Biochemist: A tryptophan sits among leucines, a tyrosine and several glutamates on a helical face of our target, chorismate mutase from Methanomicrobiaceae. What does that surface want from an 89-residue minibinder?

The target sequence is: MDLMEARSRIEEIDMKIISLISERSDLALKVAEAKRIEGGAVRDEEQREKVISRAIDKAREYGLDPEPVKEIFELLILMNEYRQWQIAEGD

The starting binder is: SRASLASEAIREAEEIIRAYEESGGEQEVDEELLNRALRLASELAIALESDEALDFVKFIEKLSEKDKKAGLRSAVVLMRVLIRALRAS

In silico complex, binder last:
């Protein structure tokens, strides 16, 4: 695989990553709304820990440094929470 | 550089980040530590000239009113991102 082919493959992967981030963000909104309807009693801290633990485990399975992967997921969760706060404030 | 202008805030934020990570996120969070982290996050956001980052700080301030531990965790995550952005600019 030459340099141009590798760069093209990376661009395709980047588009898929962004698409999945968008889908994940939309699903996080639906989950947040479902929790609010159920009375809002479910603690997000336990679910957050499960998400982070899974990301770390998967990073290790793929031979990736788990620390950057953990940081990526921490940021994804924070961005989702911020988006949800913005929507609530904008209403 | 923007990183040069914010060098004291970066140093202080890195100290909080290191302490947080060394504790595994289990250190006791008092009001003074939390307020310091939020102020540093604001200073970093101002150095970036980023209104969006300042809005993130407002969100974390609201979160902190209900849960100090979640507030500090979120401030640490944000400060990490802001420091990297300042160093890249």
């Amino acid at each position: 695989m030459d340099l141009m082919e590798a760069r093209s493959r990376i661009e395709e992967i980047d588009m898929k990553i962004i698409s999945l981030i968008s889908e994940r963000s939309d699903l996080a909104l639906k989950v947040a709304e479902a929790k609010r309807i159920e009375g809002g009693a479910v603690r997000d801290e336990e679910q957050r820990e499960k998400v982070i633990s899974r990301a770390i485990d998967k990073a290790r399975e793929y031979g990736l440094d788990p620390e950057p992967v953990k940081e990526i997921f921490e940021l994804l969760i924070l961005m989702n929470e911020y988006r949800q706060w913005q929507i609530a404030e904008g209403d | 550089s923007r990183a040069s202008l914010a060098s004291e805030a970066i140093r202080e934020a890195e100290e909080i980040i290191r302490a947080y990570e060394e504790s595994g996120g289990e250190q006791e969070v008092d009001e003074e530590l939390l307020n310091r982290a939020l102020r540093l996050a604001s200073e970093l956001a101002i150095a970036l000239e980023s209104d969006e980052a300042l809005d993130f700080v407002k969100f974390i301030e609201k979160l902190s009113e209900k849960d100090k531990k979640a507030g500090l965790r979120s401030a640490v995550v944000l400060m990490r991102v802001l420091i990297r952005a300042l160093r890249a600019s």

Structural biologist: We can compare each variant with its parent, the best design so far. All structures and binding outcomes here are computed, not measured in an assay.

Biochemist: Could V77A, in the binder's fourth helix, weaken the interaction?

Structural biologist: Yes, it is predicted to. Val77 nestles against the target's Glu74, Leu75 and Leu78, whereas the alanine variant has no reliable bound model. Losing two methyl groups probably leaves too little side chain to reach the leucines. We keep valine.

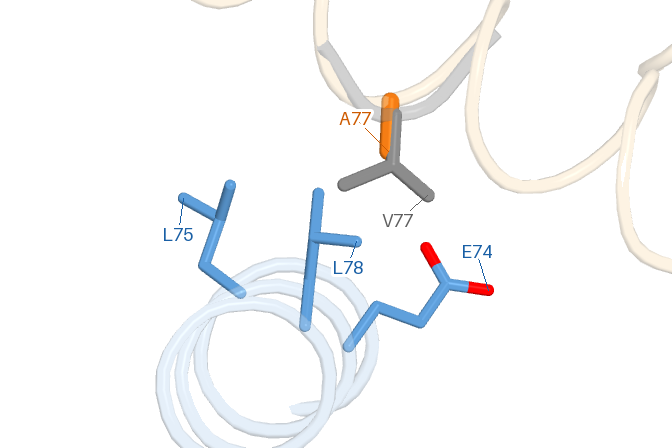
V77A beside target Glu74, Leu75 and Leu78, with the old side chain gray, the new one orange and target residues blue. In every panel, a dashed line is a polar contact in that particular model; the text follows the consensus of the predictions, so the two can differ.

Biochemist: How should K58R, in the third helix, rank against the parent?

Structural biologist: About level in predicted binding. Lys58 lies against the target's tryptophan, Trp85, while arginine only grazes it. The positive charge is preserved, and that packing may count for little. The parent stands.

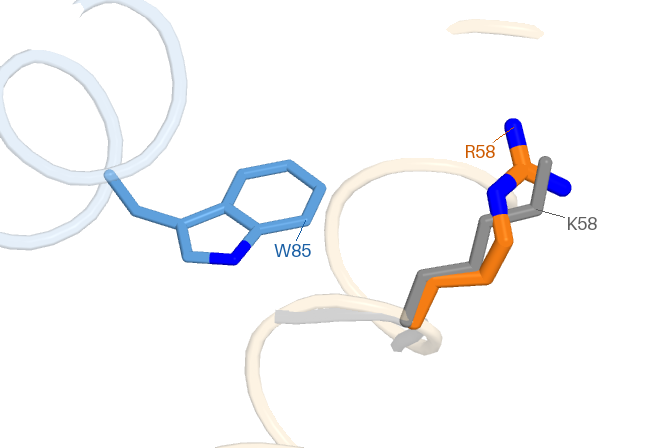
K58R next to target Trp85.

Biochemist: Should I expect F59L, next door, to leave binding intact or change it?

Structural biologist: Expect a large change for the worse. Phe59 contacts target Leu78, Glu81, Tyr82 and Trp85, and with leucine the binder cannot be placed confidently. Leucine is hydrophobic too, so I infer that the ring's size and flat shape matter.

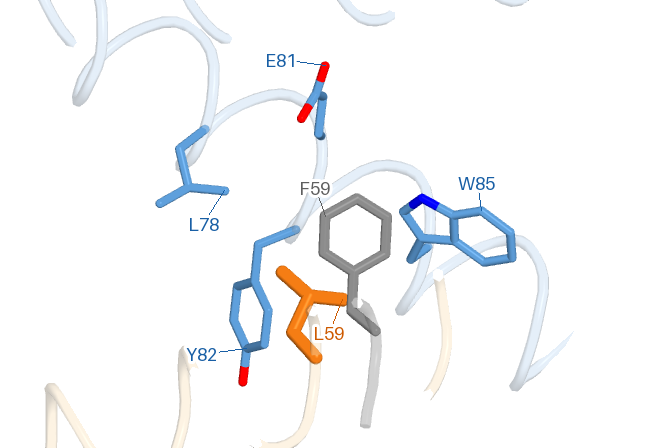
F59L among target Leu78, Glu81, Tyr82 and Trp85.

Biochemist: Could D67H, in the loop after that helix, weaken binding?

Structural biologist: Yes, the prediction is worse. Asp67 sits near the target's Glu45, so removing its negative charge might seem helpful. Yet the histidine variant yields no dependable complex, and the contacts don't explain why. Aspartate stays.

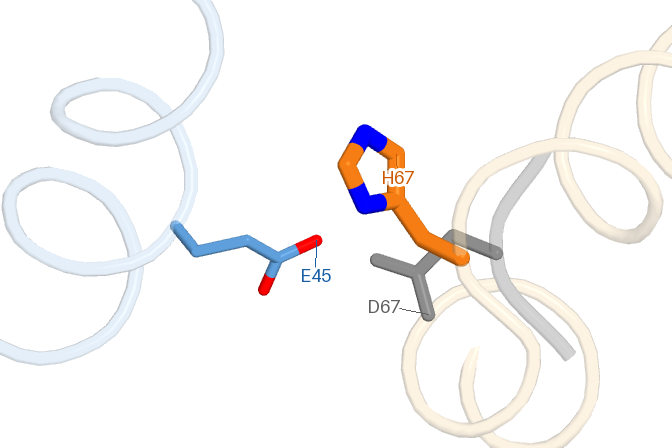
D67H near target Glu45.

Biochemist: Where should D55S, in the third helix, rank?

Structural biologist: Above the parent in predicted binding, so it is carried forward. Aspartate rests against target Tyr82; serine keeps that contact and adds a hydrogen bond. A small, neutral hydroxyl may suit the tyrosine better than a charge. Elsewhere, binder Leu63 now touches target Arg43, although binder Arg73 also comes near that like-charged residue.

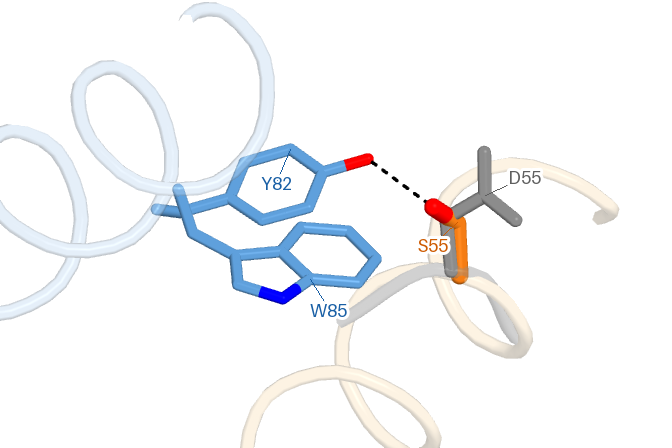
D55S with target Tyr82 and Trp85.

Biochemist: Would V81A, in the fourth helix, preserve binding or alter it?

Structural biologist: It is predicted to improve it, making this the new parent. Both side chains touch target Leu75, and binder Phe56 regains a contact with target Met79 seen in the starting design. Perhaps the smaller residue lets the helices settle more comfortably against the target.

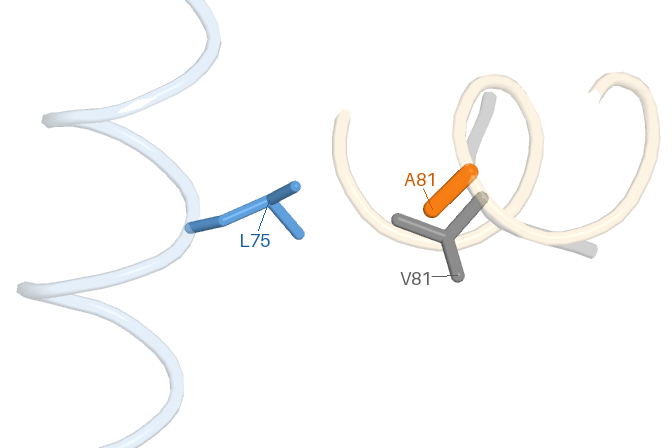
V81A beside target Leu75.

Biochemist: Could F59H weaken the interaction?

Structural biologist: Yes, severely, according to the prediction. Phenylalanine's fit among target Leu78, Glu81, Tyr82 and Trp85 gives way to an uncertain placement of the binder. Histidine offers a flat ring, but a smaller, more polar one that probably suits this largely hydrophobic patch poorly.

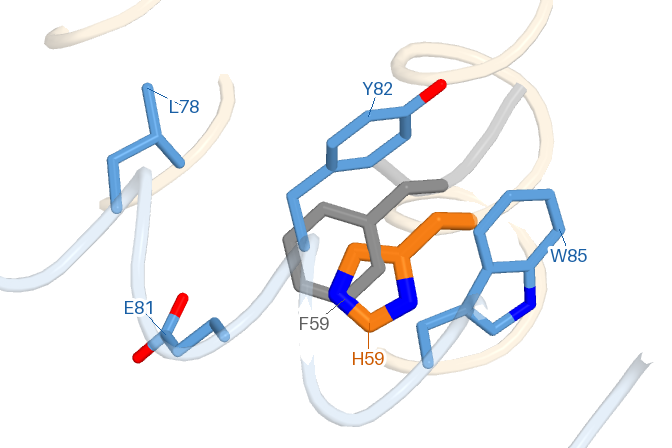
F59H with target Leu78, Glu81, Tyr82 and Trp85.

Biochemist: How should F56E, also in the third helix, compare with the parent?

Structural biologist: Far below it in computed binding. Phe56 covers target Leu78, Met79 and Tyr82, and no convincing bound arrangement emerges with glutamate. The likely costs are losing the ring and pulling a charge out of water against nonpolar side chains.

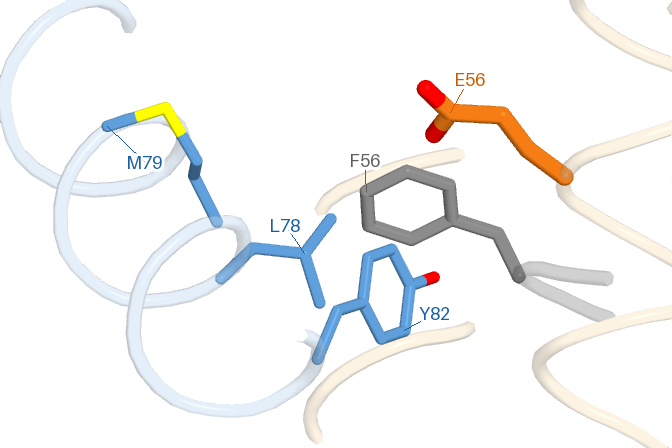
F56E facing target Leu78, Met79 and Tyr82.

Biochemist: Should F59K leave binding as it is, or change it?

Structural biologist: The modelled binding becomes much worse. Lysine could in principle pair with target Glu81, but there is no trustworthy structure to support that. A flexible, charged chain seems a poor replacement for a ring against target Leu78, Tyr82 and Trp85. Phe59 stays.

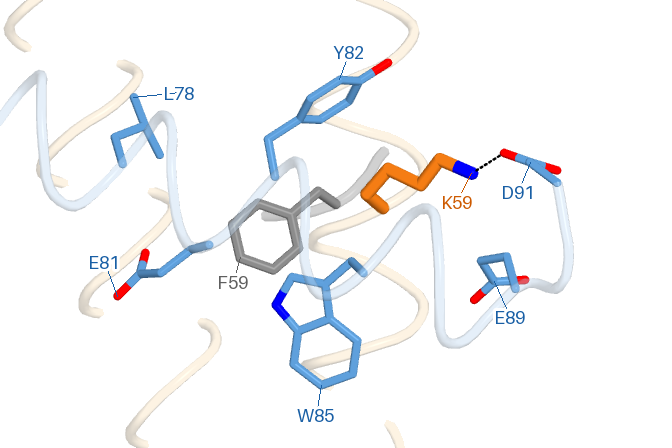
F59K with target residues including Leu78, Glu81, Tyr82 and Trp85.

Biochemist: Might F56Y weaken the interaction?

Structural biologist: Unlikely; it is predicted to strengthen it, and the mutation joins D55S and V81A in the parent. Tyrosine meets the same target residues as phenylalanine: Leu78, Met79 and Tyr82. Keeping the ring presumably preserves the packing, but no new contact explains the benefit of the hydroxyl.

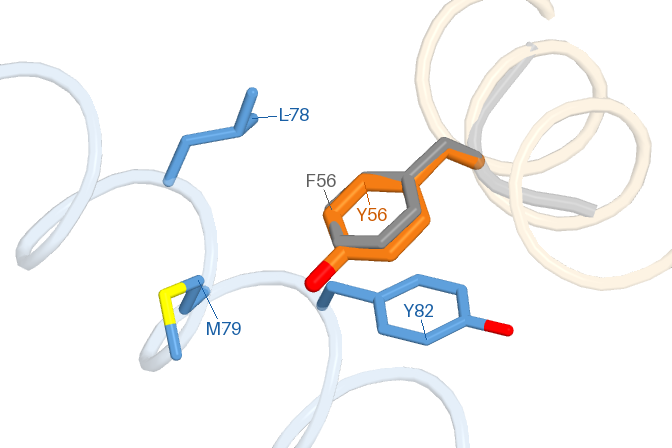
F56Y facing target Leu78, Met79 and Tyr82.

Biochemist: Where does R73Q, in the fourth helix, rank?

Structural biologist: Level with the parent in the predictions, so it isn't kept. In this parent, Arg73 forms a salt bridge with target Glu45 while lying against the positively charged target Arg48. Glutamine gives up both attraction and repulsion, still touches Arg48, and hydrogen-bonds to it and to target Arg43. Binder Ala70 and Ser74 also pick up contacts with Arg43. The gains and losses may cancel.

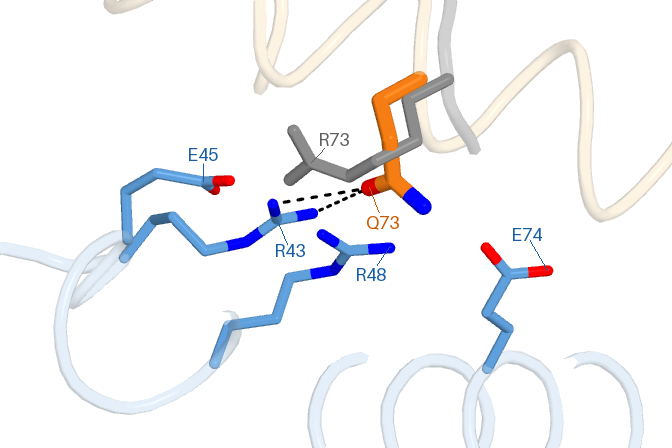
R73Q among target Arg43, Glu45, Arg48 and Glu74.

Biochemist: Should I expect S55G to change binding?

Structural biologist: Expect it to stay about the same. Serine's hydrogen bond and packing with target Tyr82 go, and glycine merely brushes Tyr82 and Trp85. That suggests the earlier gain owes more to removing aspartate than to making a hydrogen bond. The parent retains serine.

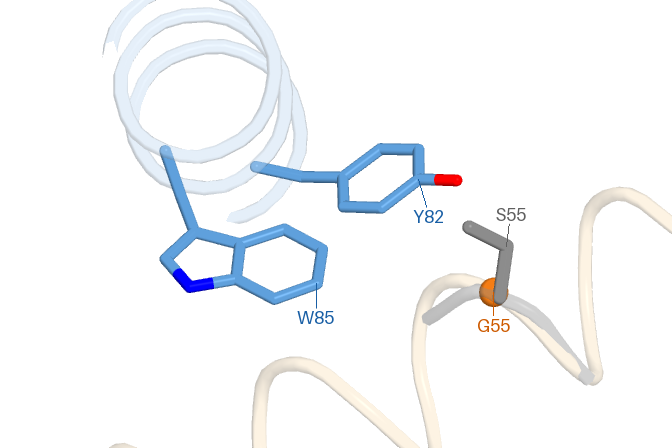
S55G near target Tyr82 and Trp85.

Biochemist: Could L63K, in the third helix, weaken binding?

Structural biologist: Unlikely; predicted binding stays similar. Leu63 has no consistent target partner in the current parent. Lysine makes a salt bridge with target Glu81, while binder Lys58 loses its contact with Trp85. Charge pairs compete with water, so this one may add little. Leucine remains.

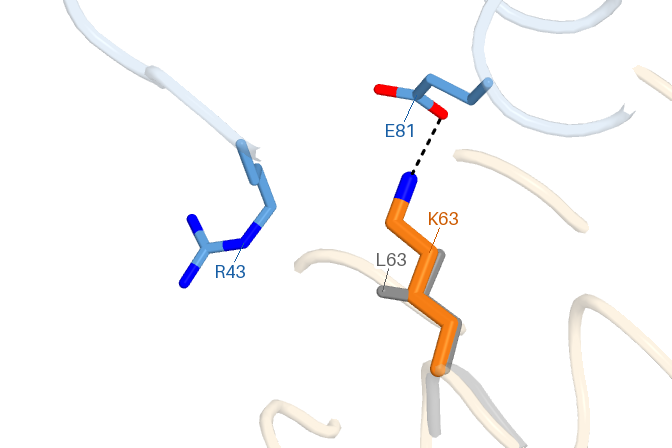
L63K with target Arg43 and Glu81.

Biochemist: How should R84S, near the binder's C-terminus, be ranked?

Structural biologist: Roughly equal to the parent in computed binding, and it isn't adopted. Arg84 makes a salt bridge with target Glu71, whereas serine finds no lasting contact. The bridge seems dispensable, perhaps because binder Arg80 also pairs with Glu71.

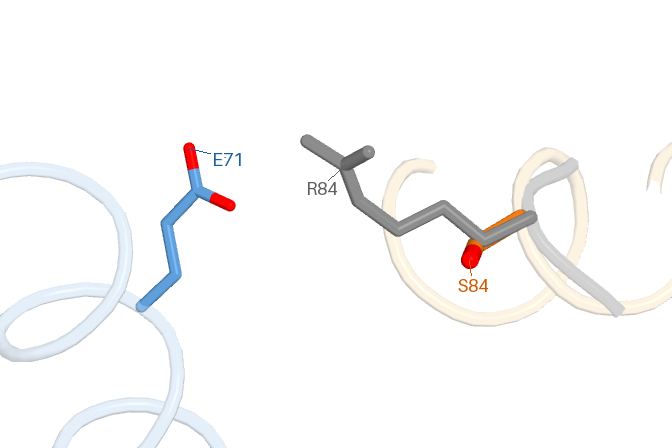
R84S beside target Glu71.

Biochemist: Would R73W leave binding intact, or shift it?

Structural biologist: It is predicted to leave it intact. Tryptophan gives up the bridge to target Glu45 but lies against Arg48, Glu74 and Ile77, while binder Lys69 takes over the Glu45 pairing. However, binder Tyr56, Phe59 and Ala81 lose touch with target Met79, Leu78 and Leu75, respectively. It looks like an even trade, and the parent is unchanged.

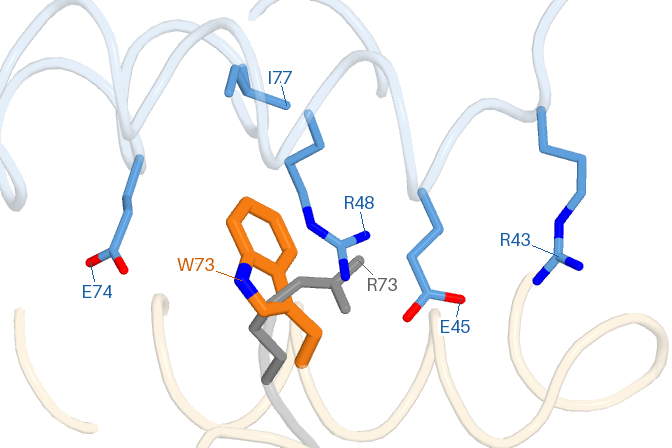
R73W among target Arg43, Glu45, Arg48, Glu74 and Ile77.

Biochemist: Could R73M weaken the interaction?

Structural biologist: Yes, weaker binding is expected. Methionine still touches target Arg48 but cannot make the Glu45 bridge, and binder Tyr56 and Ala81 lose their contacts with target Met79 and Leu75. Unlike glutamine or tryptophan, it brings no new interactions in exchange, which may explain the drop.

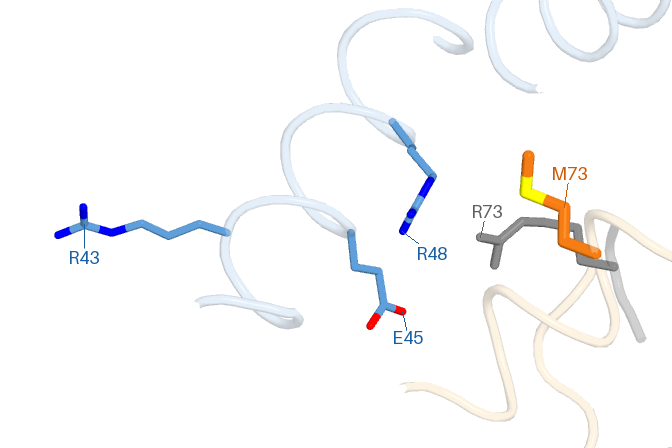
R73M near target Arg43, Glu45 and Arg48.

Biochemist: Which design comes out best overall?

Structural biologist: The one carrying D55S, F56Y and V81A. Its predicted binding is far better than the starting binder's, and its interface is modelled with confidence.

Its sequence is: SRASLASEAIREAEEIIRAYEESGGEQEVDEELLNRALRLASELAIALESDEALSYVKFIEKLSEKDKKAGLRSAVVLMRALIRALRAS

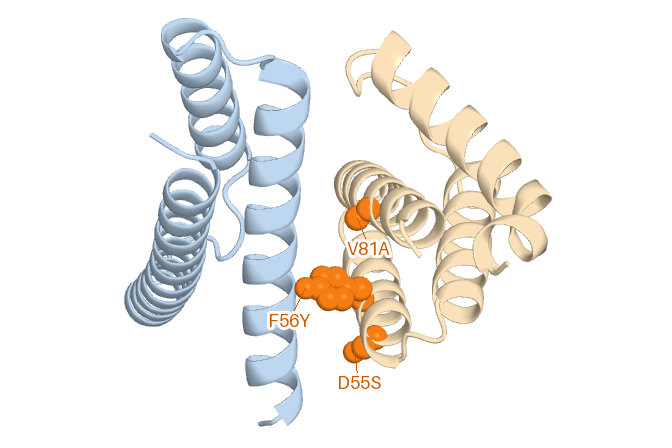
The final complex, with the target pale blue, the binder pale orange and the D55S, F56Y and V81A side chains as orange spheres.

Biochemist: So what does this target want from a binder?

Structural biologist: The predictions favor a hydrophobic core built from the binder's third and fourth helices. Position 59 wants phenylalanine against target Leu78, Tyr82 and Trp85. Position 56 wants an aromatic ring, preferably tyrosine, over target Leu78, Met79 and Tyr82. Near target Leu75, the preferred size depends on the position: valine beats alanine at binder position 77, but alanine beats valine at 81. Position 55 favors something small and uncharged.

The polar edge is more forgiving. Binder Glu52 hydrogen-bonds to target Tyr82, and binder Arg80 pairs with target Glu71 and Glu74, though no variant tests either. Adding a salt bridge at binder position 63 or removing one at 84 makes little predicted difference, and position 73 accepts arginine, glutamine or tryptophan.

The predictions argue against methionine at 73 and histidine at 67, and most strongly against glutamate at 56 and leucine, histidine or lysine at 59.